# Reading a nanobody interface on Listeria chorismate mutase

A phenylalanine offers its greasy ring from a helix of Listeria chorismate mutase, flanked by glutamates and lysines. The starting nanobody gathers hydrophobic side chains around it and extends its CDR3 loop across neighboring helices and a loop. All structures and binding effects here are computed; none are measured.

Target sequence: METIKEYRKLINEIDFKLIRNIKARNLIVQSIGKIKSDKKINIMQEDRISELMNERKEIARKMQIDQEFIEDIFKLIVSQSCRLEEDIFKAEVNNK

Starting nanobody: QVQLVESGGGSVQAGGSLRLSCAASGSTSNISIVGWFRQAPGKEREGVAALIVSDGKTYYANSVKGRFTVSLDNAKNTVYLQMNSLKPEDTALYYCAAVQRLYYGGFIYGVNIYWGQGTQVTVSA

The predicted pose of the binder on its target:
């Protein structure tokens, strides 16, 4: 009982760090999105995203973590980043 | 990729109306948001209007609300900006933009934003 409570505290600490890293990543994405908009630059290429996913899966393989699970996590993270970029575009209209 | 071409600009007296068109061509699938922006000399770019393609929701800058209407003809890949009750302050280069979602394996992996070159609107007192 006491040992399980101690492990739950450690999990909570790790979960906080996960959420904090997602926030930090989102701030970087927002900064990139602003630069892309200001300079009217694209792009994400299909071969670039495939390369990124393979890199993350290889890290997972080396750490003995399910590769498909890690790929699914990063699909969610990248999809969220894309929605943040859309929100930046919409906000340019709503802020005026 | 996606090319955007504006038309319909010109000179008009205050109180008049103009309708701008923005024709999209190329690989136009998965456009999620379309919008109009304007820039007057010596001023920052400002967003004028936006339309969400999936549900038709529209957004307007406060300075144009009630006077401007954005609309989309999906069949023609053309977005419109109807500008009524024009004021000298509306004088600017007007250009459209489109947000395109990029998919891989059924997931959104990127967003591209395409910009038109613009059409001039001049409103005389």
């Amino acid at each position: 009982m006491e040992t399980i409570k101690e492990y739950r505290k450690l999990i909570n600490e790790i979960d906080f760090k996960l959420i904090r890293n997602i926030k930090a990543r989102n701030l970087i994405v927002q900064s990139i999105g602003k630069i892309k908009s200001d300079k009217k630059i694209n792009i994400m290429q299909e071969d670039r995203i495939s390369e990124l996913m393979n890199e993350r899966k290889e890290i997972a393989r080396k750490m003995q973590i399910d590769q498909e699970f890690i790929e699914d996590i990063f699909k969610l993270i990248v999809s969220q980043s894309c929605r943040l970029e859309e929100d930046i575009f919409k906000a340019e209209v709503n802020n005026k | 990729q996606v090319q955007l071409v504006e038309s319909g600009g010109g000179s008009v007296q205050a109180g008049g109306s103009l309708r701008l068109s923005c024709a999209a061509s190329g690989s136009t699938s998965n456009i999620s948001i379309v919008g109009w922006f304007r820039q007057a000399p010596g001023k920052e770019r400002e967003g004028v209007a936006a339309l969400i393609v999936s549900d038709g929701k529209t957004y307007y800058a406060n300075s144009v609300k009630g006077r401007f209407t954005v609309s989309l003809d999906n069949a023609k890949n053309t977005v419109y900006l109807q500008m009524n009750s024009l004021k000298p302050e509306d004088t600017a280069l007007y250009y459209c933009a489109a947000v395109q979602r990029l998919y891989y394996g059924g997931f959104i992996y990127g967003v591209n934003i395409y910009w038109g070159q613009g059409t001039q609107v001049t409103v005389s007192a």

Numbering runs sequentially along each chain, without an antibody scheme. Every change is made in the binder, and each variant is built on and compared with the incumbent, the best design so far.

## CDR1 and CDR3

Problem: Explain whether S32Y+F107Y gains or loses predicted affinity relative to the incumbent, the starting design.

Solution: Neither; predicted affinity is conserved. In CDR1, Tyr32 replaces serine's hydrogen bond to target Glu86 with packing. In CDR3, Tyr107 keeps phenylalanine's contact with target Lys75 and adds Leu76 and Ser79, but binder Ile108 loses its backbone hydrogen bond to that serine. Gains and losses may cancel, and the incumbent stays.

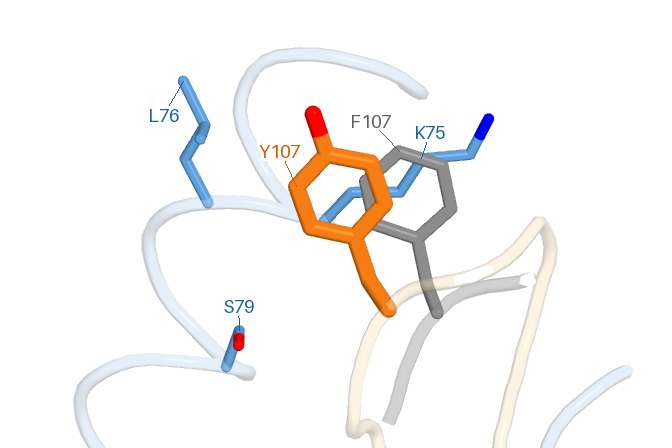
F107Y beside target Lys75, Leu76 and Ser79, with the old side chain gray, the new one orange and target residues blue. Throughout, dashed lines are the polar contacts of just the one model drawn; the text goes by what most predictions agree on, which may be fewer bonds.

Problem: Claim: L102P+Y104H is a better predicted binder than the incumbent. Agree or disagree?

Solution: Disagree; it is predicted to bind far worse, and cannot be placed reliably on the target. In the incumbent's CDR3, Leu102 meets target Met44, while Tyr104 lies against target Glu46 and Ile49. Proline may distort the loop and histidine offers less hydrophobic surface, but their effects cannot be separated.

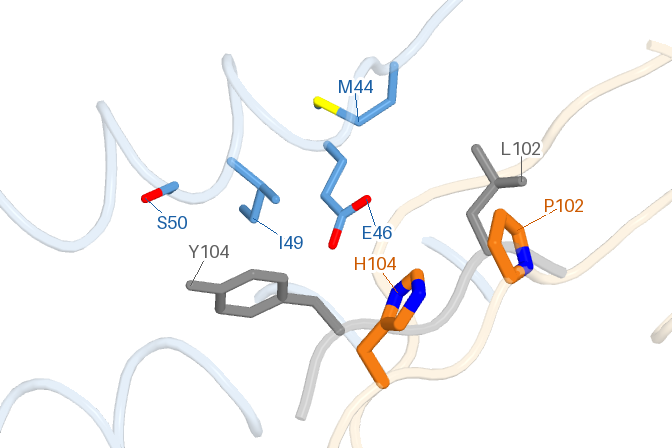
L102P+Y104H overlaid on the incumbent's pose, with target Met44, Glu46, Ile49 and Ser50.

Problem: Choose one label for the predicted effect of N112T: beneficial, detrimental or neutral.

Solution: Detrimental. Asn112 in CDR3 rests against Asn42 in a target loop, whereas threonine only grazes target Met44. Binder Ile113 also loses its backbone hydrogen bond to target Asn42. Asparagine's shape may help this stretch sit against the loop.

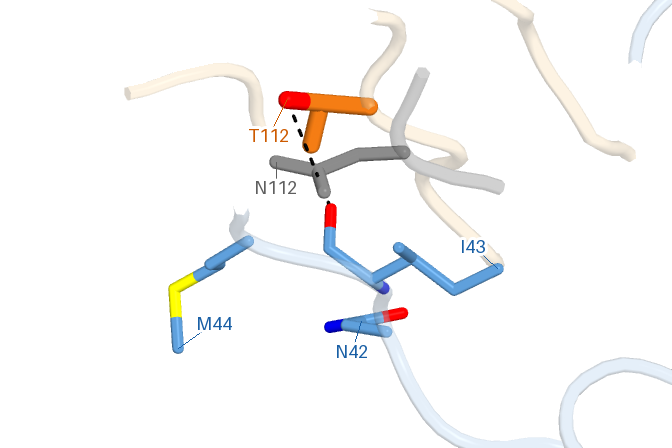
N112T with target Asn42, Ile43 and Met44.

Problem: Could I33A cost the binder some of its grip on the target?

Solution: Yes, the predicted grip loosens drastically, and no dependable pose emerges. Ile33 in CDR1 nestles against target Glu86, Phe89 and Lys90. Alanine's methyl is probably too small to cover the ring and the carbon stems of its charged neighbors.

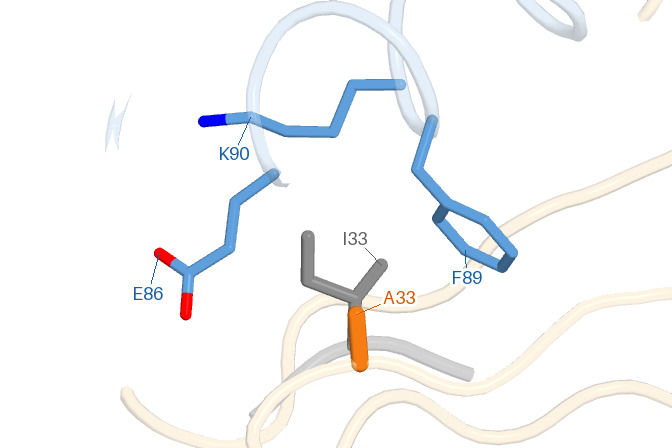
I33A with target Glu86, Phe89 and Lys90.

Problem: How does Y109V stack up against the incumbent on predicted binding?

Solution: Roughly level, so it is not adopted. Tyr109 in CDR3 spans target Met44, Gln45, Glu46 and Ile49 and hydrogen-bonds to the Glu46 backbone. Valine instead meets target Ile49, Lys75 and Val78. Binder Tyr104 picks up target Met53 and a hydrogen bond to Glu71, which may compensate.

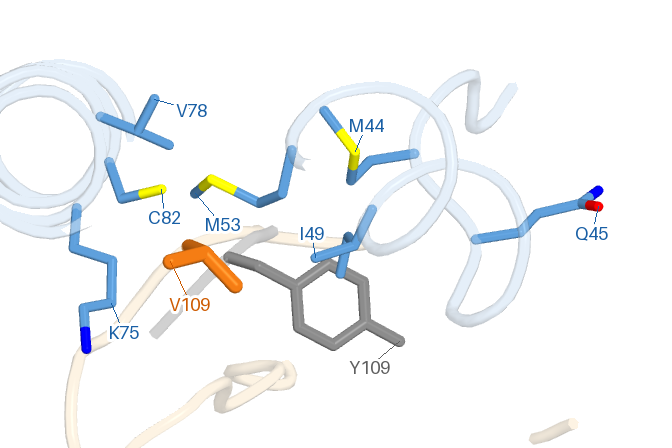
Y109V with target Met44, Gln45, Ile49, Met53, Lys75, Val78 and Cys82.

## Around target Glu86

Problem: Explain whether S32R gains or loses predicted affinity relative to the incumbent.

Solution: It loses predicted affinity. Arginine might seem a natural partner for target Glu86, yet it only brushes the residue that serine hydrogen-bonds to. Binder Arg101, the existing salt-bridge partner of that glutamate, now lies near target Arg83. Crowded positive charge may be the cost.

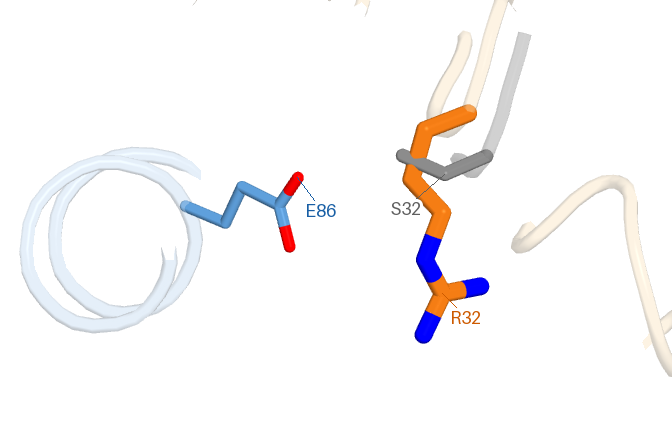
S32R with target Glu86.

Problem: Claim: I108Y is a better predicted binder than the incumbent. Agree or disagree?

Solution: Agree; it is predicted to bind better and becomes the incumbent. Like isoleucine, this CDR3 tyrosine touches target Cys82 and hydrogen-bonds through its backbone to target Ser79. It also reaches target Arg83 and hydrogen-bonds to Glu86, while binder Ser32 gives up its own bond there. A ring tipped with a hydroxyl appears to suit a surface running from nonpolar to charged.

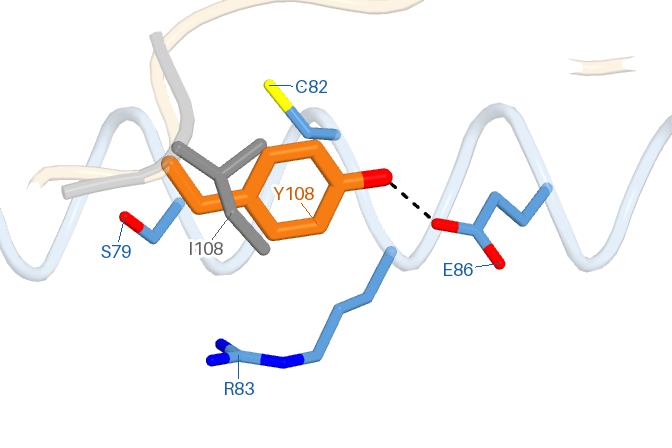
I108Y with target Ser79, Cys82, Arg83 and Glu86.

## CDR3 and CDR2

Problem: Choose one label for the predicted effect of L102W+F107E: beneficial, detrimental or neutral.

Solution: Strongly detrimental, and the pose shifts. Leu102 only skims target Met44, whereas tryptophan engages target Gln45, Glu46 and Ile49. Phe107, by now settled among target Ile49, Met53, Lys75 and Val78, becomes a glutamate that merely grazes target Arg83. Binder Tyr108 loses its hold on target Ser79 and Cys82. Charge probably suits that greasy patch poorly, though tryptophan's bulk may share the blame.

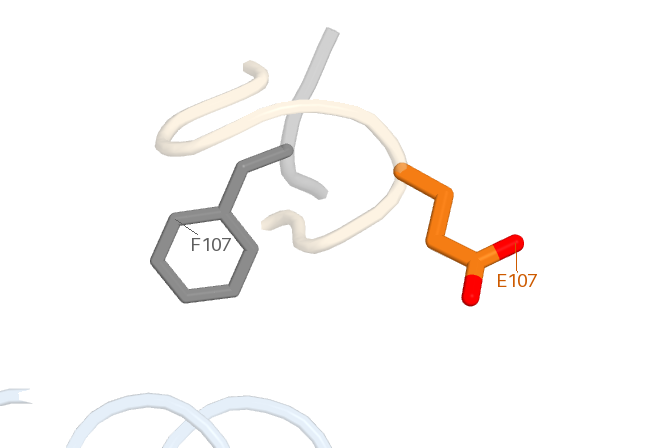
F107E with the earlier binder overlaid on the variant's pose, and no target residue near enough to draw.

Problem: Could S32G+Y59D cost the binder some of its grip on the target?

Solution: No, the predicted grip tightens, and this variant becomes the incumbent. Ser32, already marginal at target Glu86, becomes a glycine without steady contact. In CDR2, Tyr59 leans on target Asn94, while aspartate only skirts Val93 and Asn94. Binder Tyr108 gains packing against target Glu86, perhaps given room by glycine. Otherwise the contacts explain little, and neither change can claim the credit alone.

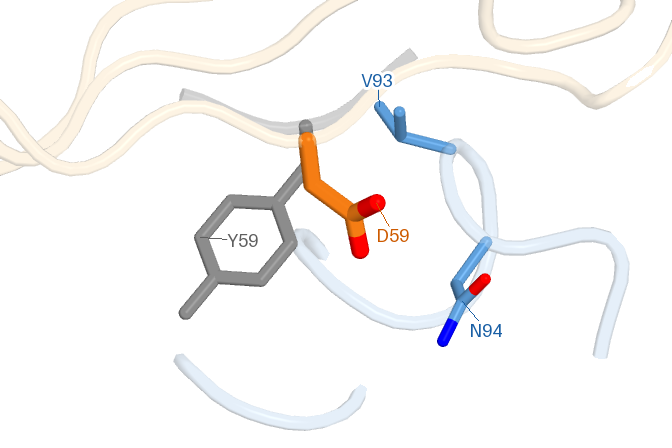
Y59D with target Val93 and Asn94.

Problem: How does N112K stack up against the incumbent on predicted binding?

Solution: Behind it. Lysine rests against target Asn42 just as asparagine does, so the contacts do not explain the loss. Together with the threonine result, this suggests a preference for the small, neutral amide.

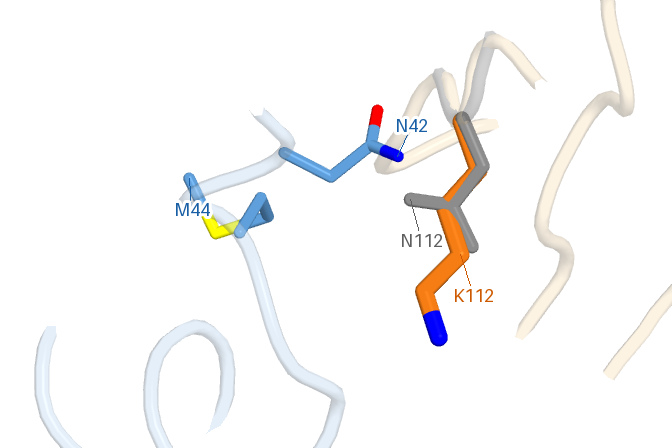
N112K with target Asn42 and Met44.

Problem: Explain whether Y108I+Y109V gains or loses predicted affinity relative to the incumbent.

Solution: It loses a great deal of predicted affinity. Ile108 retains target Ser79 and Cys82 but lets go of Glu86. Val109 touches target Ile49 and Val78, giving up tyrosine's contacts from Met44 to Glu46. Binder Phe107 also leaves target Ile49 and Met53. Y109V alone is tolerated in the starting design, so undoing I108Y probably contributes, though the background now differs.

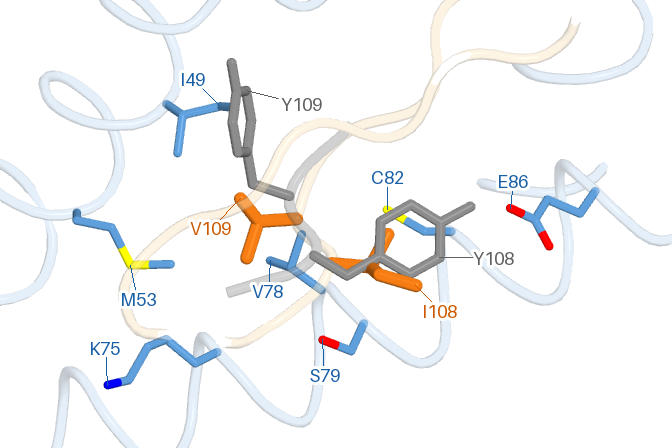
Y108I+Y109V with target Ile49, Met53, Lys75, Val78, Ser79, Cys82 and Glu86.

## The flanks of target Phe89 and Asn42

Problem: Claim: D59L is a better predicted binder than the incumbent. Agree or disagree?

Solution: Disagree; the prediction is about equal, and Asp59 stays. Leucine trades aspartate's faint contacts with target Val93 and Asn94 for packing against target Lys90, which binder Ile52 also regains. A negative charge seems unnecessary here, and extra contact brings no clear benefit.

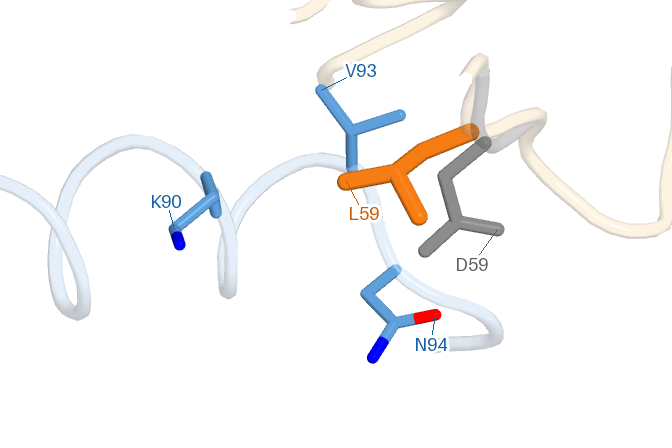
D59L with target Lys90, Val93 and Asn94.

Problem: Choose one label for the predicted effect of V34W: beneficial, detrimental or neutral.

Solution: Neutral, so Val34 stays. Both valine and tryptophan at this CDR1 position make only glancing contact with target Phe89. The added bulk probably points away from the interface.

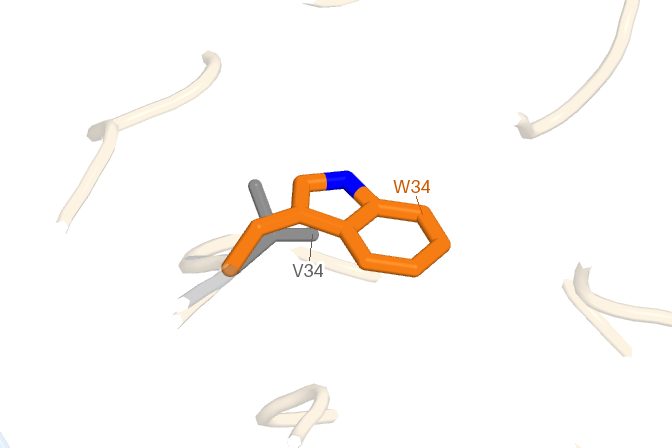
V34W, with no target residue near enough to draw.

Problem: Could Y114H cost the binder some of its grip on the target?

Solution: No, the predicted grip stays about as before, and the incumbent stands. Tyr114, at the end of CDR3, scarcely reaches target Asn42, and histidine makes no lasting contact. There appears to be little here to lose.

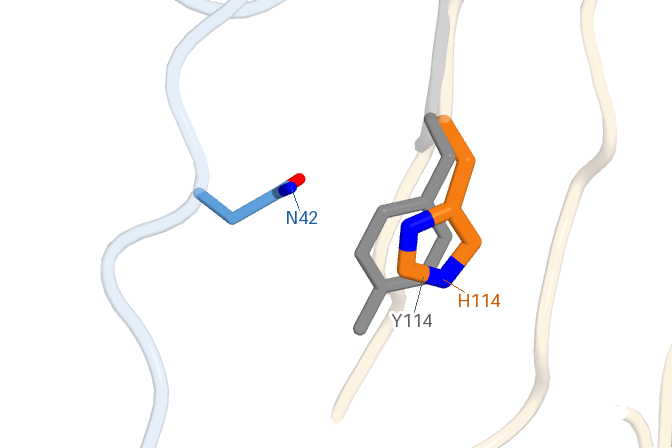
Y114H with target Asn42.

## CDR3 across the target helices

Problem: How does F107Y+I113V stack up against the incumbent on predicted binding?

Solution: Far behind it. Tyr107 keeps target Met53 and Lys75 but loses Ile49 and Val78. Val113 preserves isoleucine's contact with target Phe89 and backbone hydrogen bond to Asn42. Binder Tyr108 loses its backbone bond to target Ser79. The added hydroxyl may unsettle the loop, but F107Y is tolerated alongside S32Y in the starting design, so the background or the smaller valine may matter too.

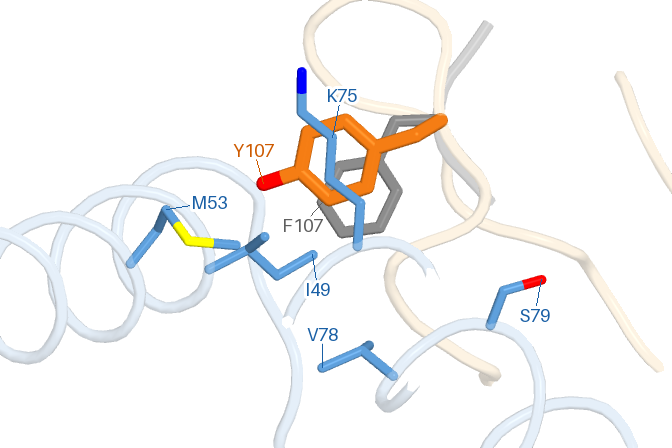
F107Y with target Ile49, Met53, Lys75, Val78 and Ser79.

Problem: Explain whether V99I+Y108I gains or loses predicted affinity relative to the incumbent.

Solution: It loses predicted affinity heavily. In CDR3, Ile99 adds target Glu86 to valine's contact with Phe89. Ile108 keeps only target Cys82, losing the hydrogen bonds to Ser79 and Glu86. Binder Phe107 again leaves target Ile49 and Met53, hinting that Tyr108 helps seat its neighbor, although V99I is not tested alone.

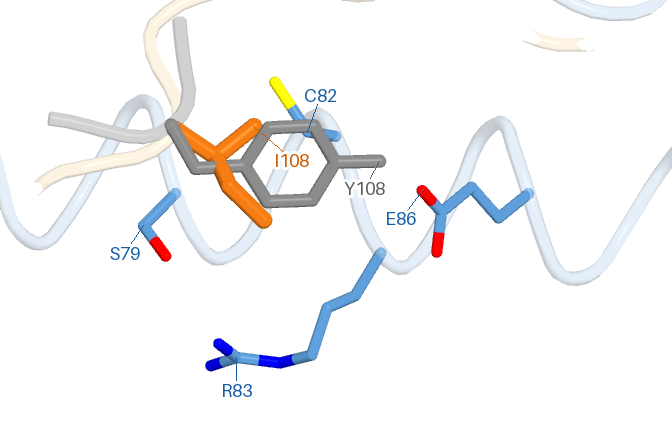
Y108I with target Ser79, Cys82, Arg83 and Glu86.

Problem: Claim: F107L is a better predicted binder than the incumbent. Agree or disagree?

Solution: Disagree; it is predicted to bind far worse. Leucine retains target Lys75 but loses Ile49, Met53 and Val78. This single change suggests that hydrophobicity is not enough: the patch seems to need the reach and flat face of a ring.

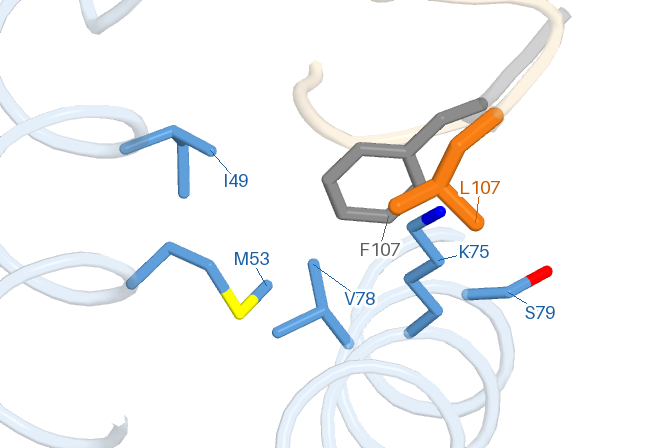
F107L with target Ile49, Met53, Lys75, Val78 and Ser79.

## CDR2 beside target Val93

Problem: Choose one label for the predicted effect of A50D: beneficial, detrimental or neutral.

Solution: Neutral, so Ala50 stays. Aspartate keeps alanine's contact with target Val93 and adds a salt bridge to target Lys90. The cost of stripping water from the charges may offset their attraction.

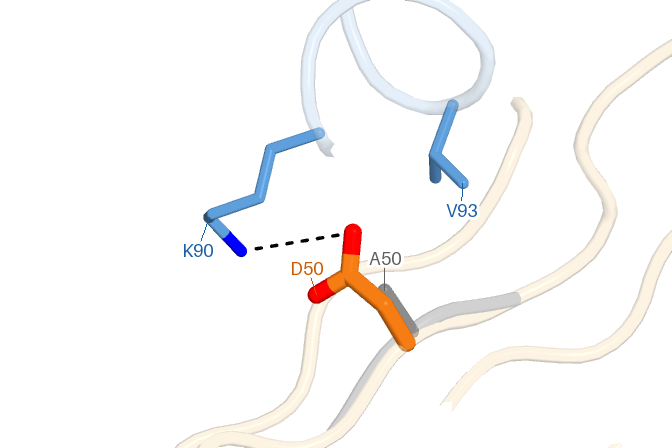
A50D with target Lys90 and Val93.

## What the target wants

The best design carries S32G+Y59D+I108Y. It is predicted to bind far better than the starting nanobody, with moderate confidence in the modelled interface.

Final sequence: QVQLVESGGGSVQAGGSLRLSCAASGSTSNIGIVGWFRQAPGKEREGVAALIVSDGKTDYANSVKGRFTVSLDNAKNTVYLQMNSLKPEDTALYYCAAVQRLYYGGFYYGVNIYWGQGTQVTVSA

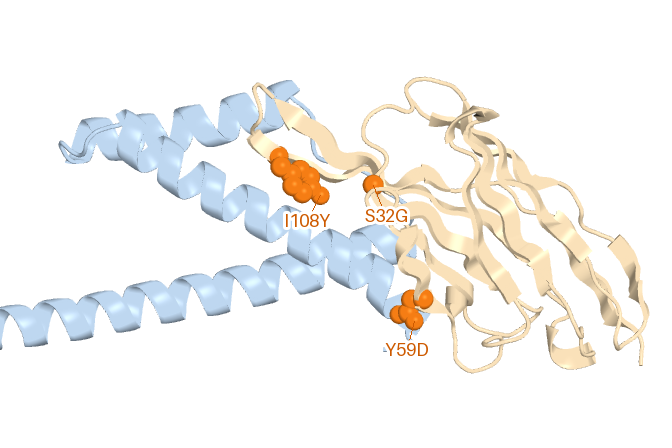
The final complex, with the target pale blue, the binder pale orange and the changed side chains as orange spheres.

The predictions favor hydrophobic cover for target Phe89, supplied by binder Ile33, Phe37, Ala97, Val99 and Ile113. In CDR3, they favor phenylalanine at 107 against target Ile49, Met53, Lys75 and Val78, tyrosine at 108 linking target Ser79, Cys82 and Glu86, and asparagine at 112 beside target Asn42. Salt bridges from binder Arg101 to target Glu86 and binder Arg45 to target Glu92 persist, though neither arginine is varied.

Binder positions 34, 50, 59 and 114 tolerate their individual changes, as does 109 in the starting design. Glycine at 32 and aspartate at 59 are favored as a pair.

The predictions argue against alanine at binder position 33, arginine at 32, leucine at 107, and threonine or lysine at 112. They also disfavor the pairs that remove Tyr108, replace Leu102, or combine F107Y with I113V. Above all, they favor keeping Ile33 and the neighboring rings of Phe107 and Tyr108 seated on the target.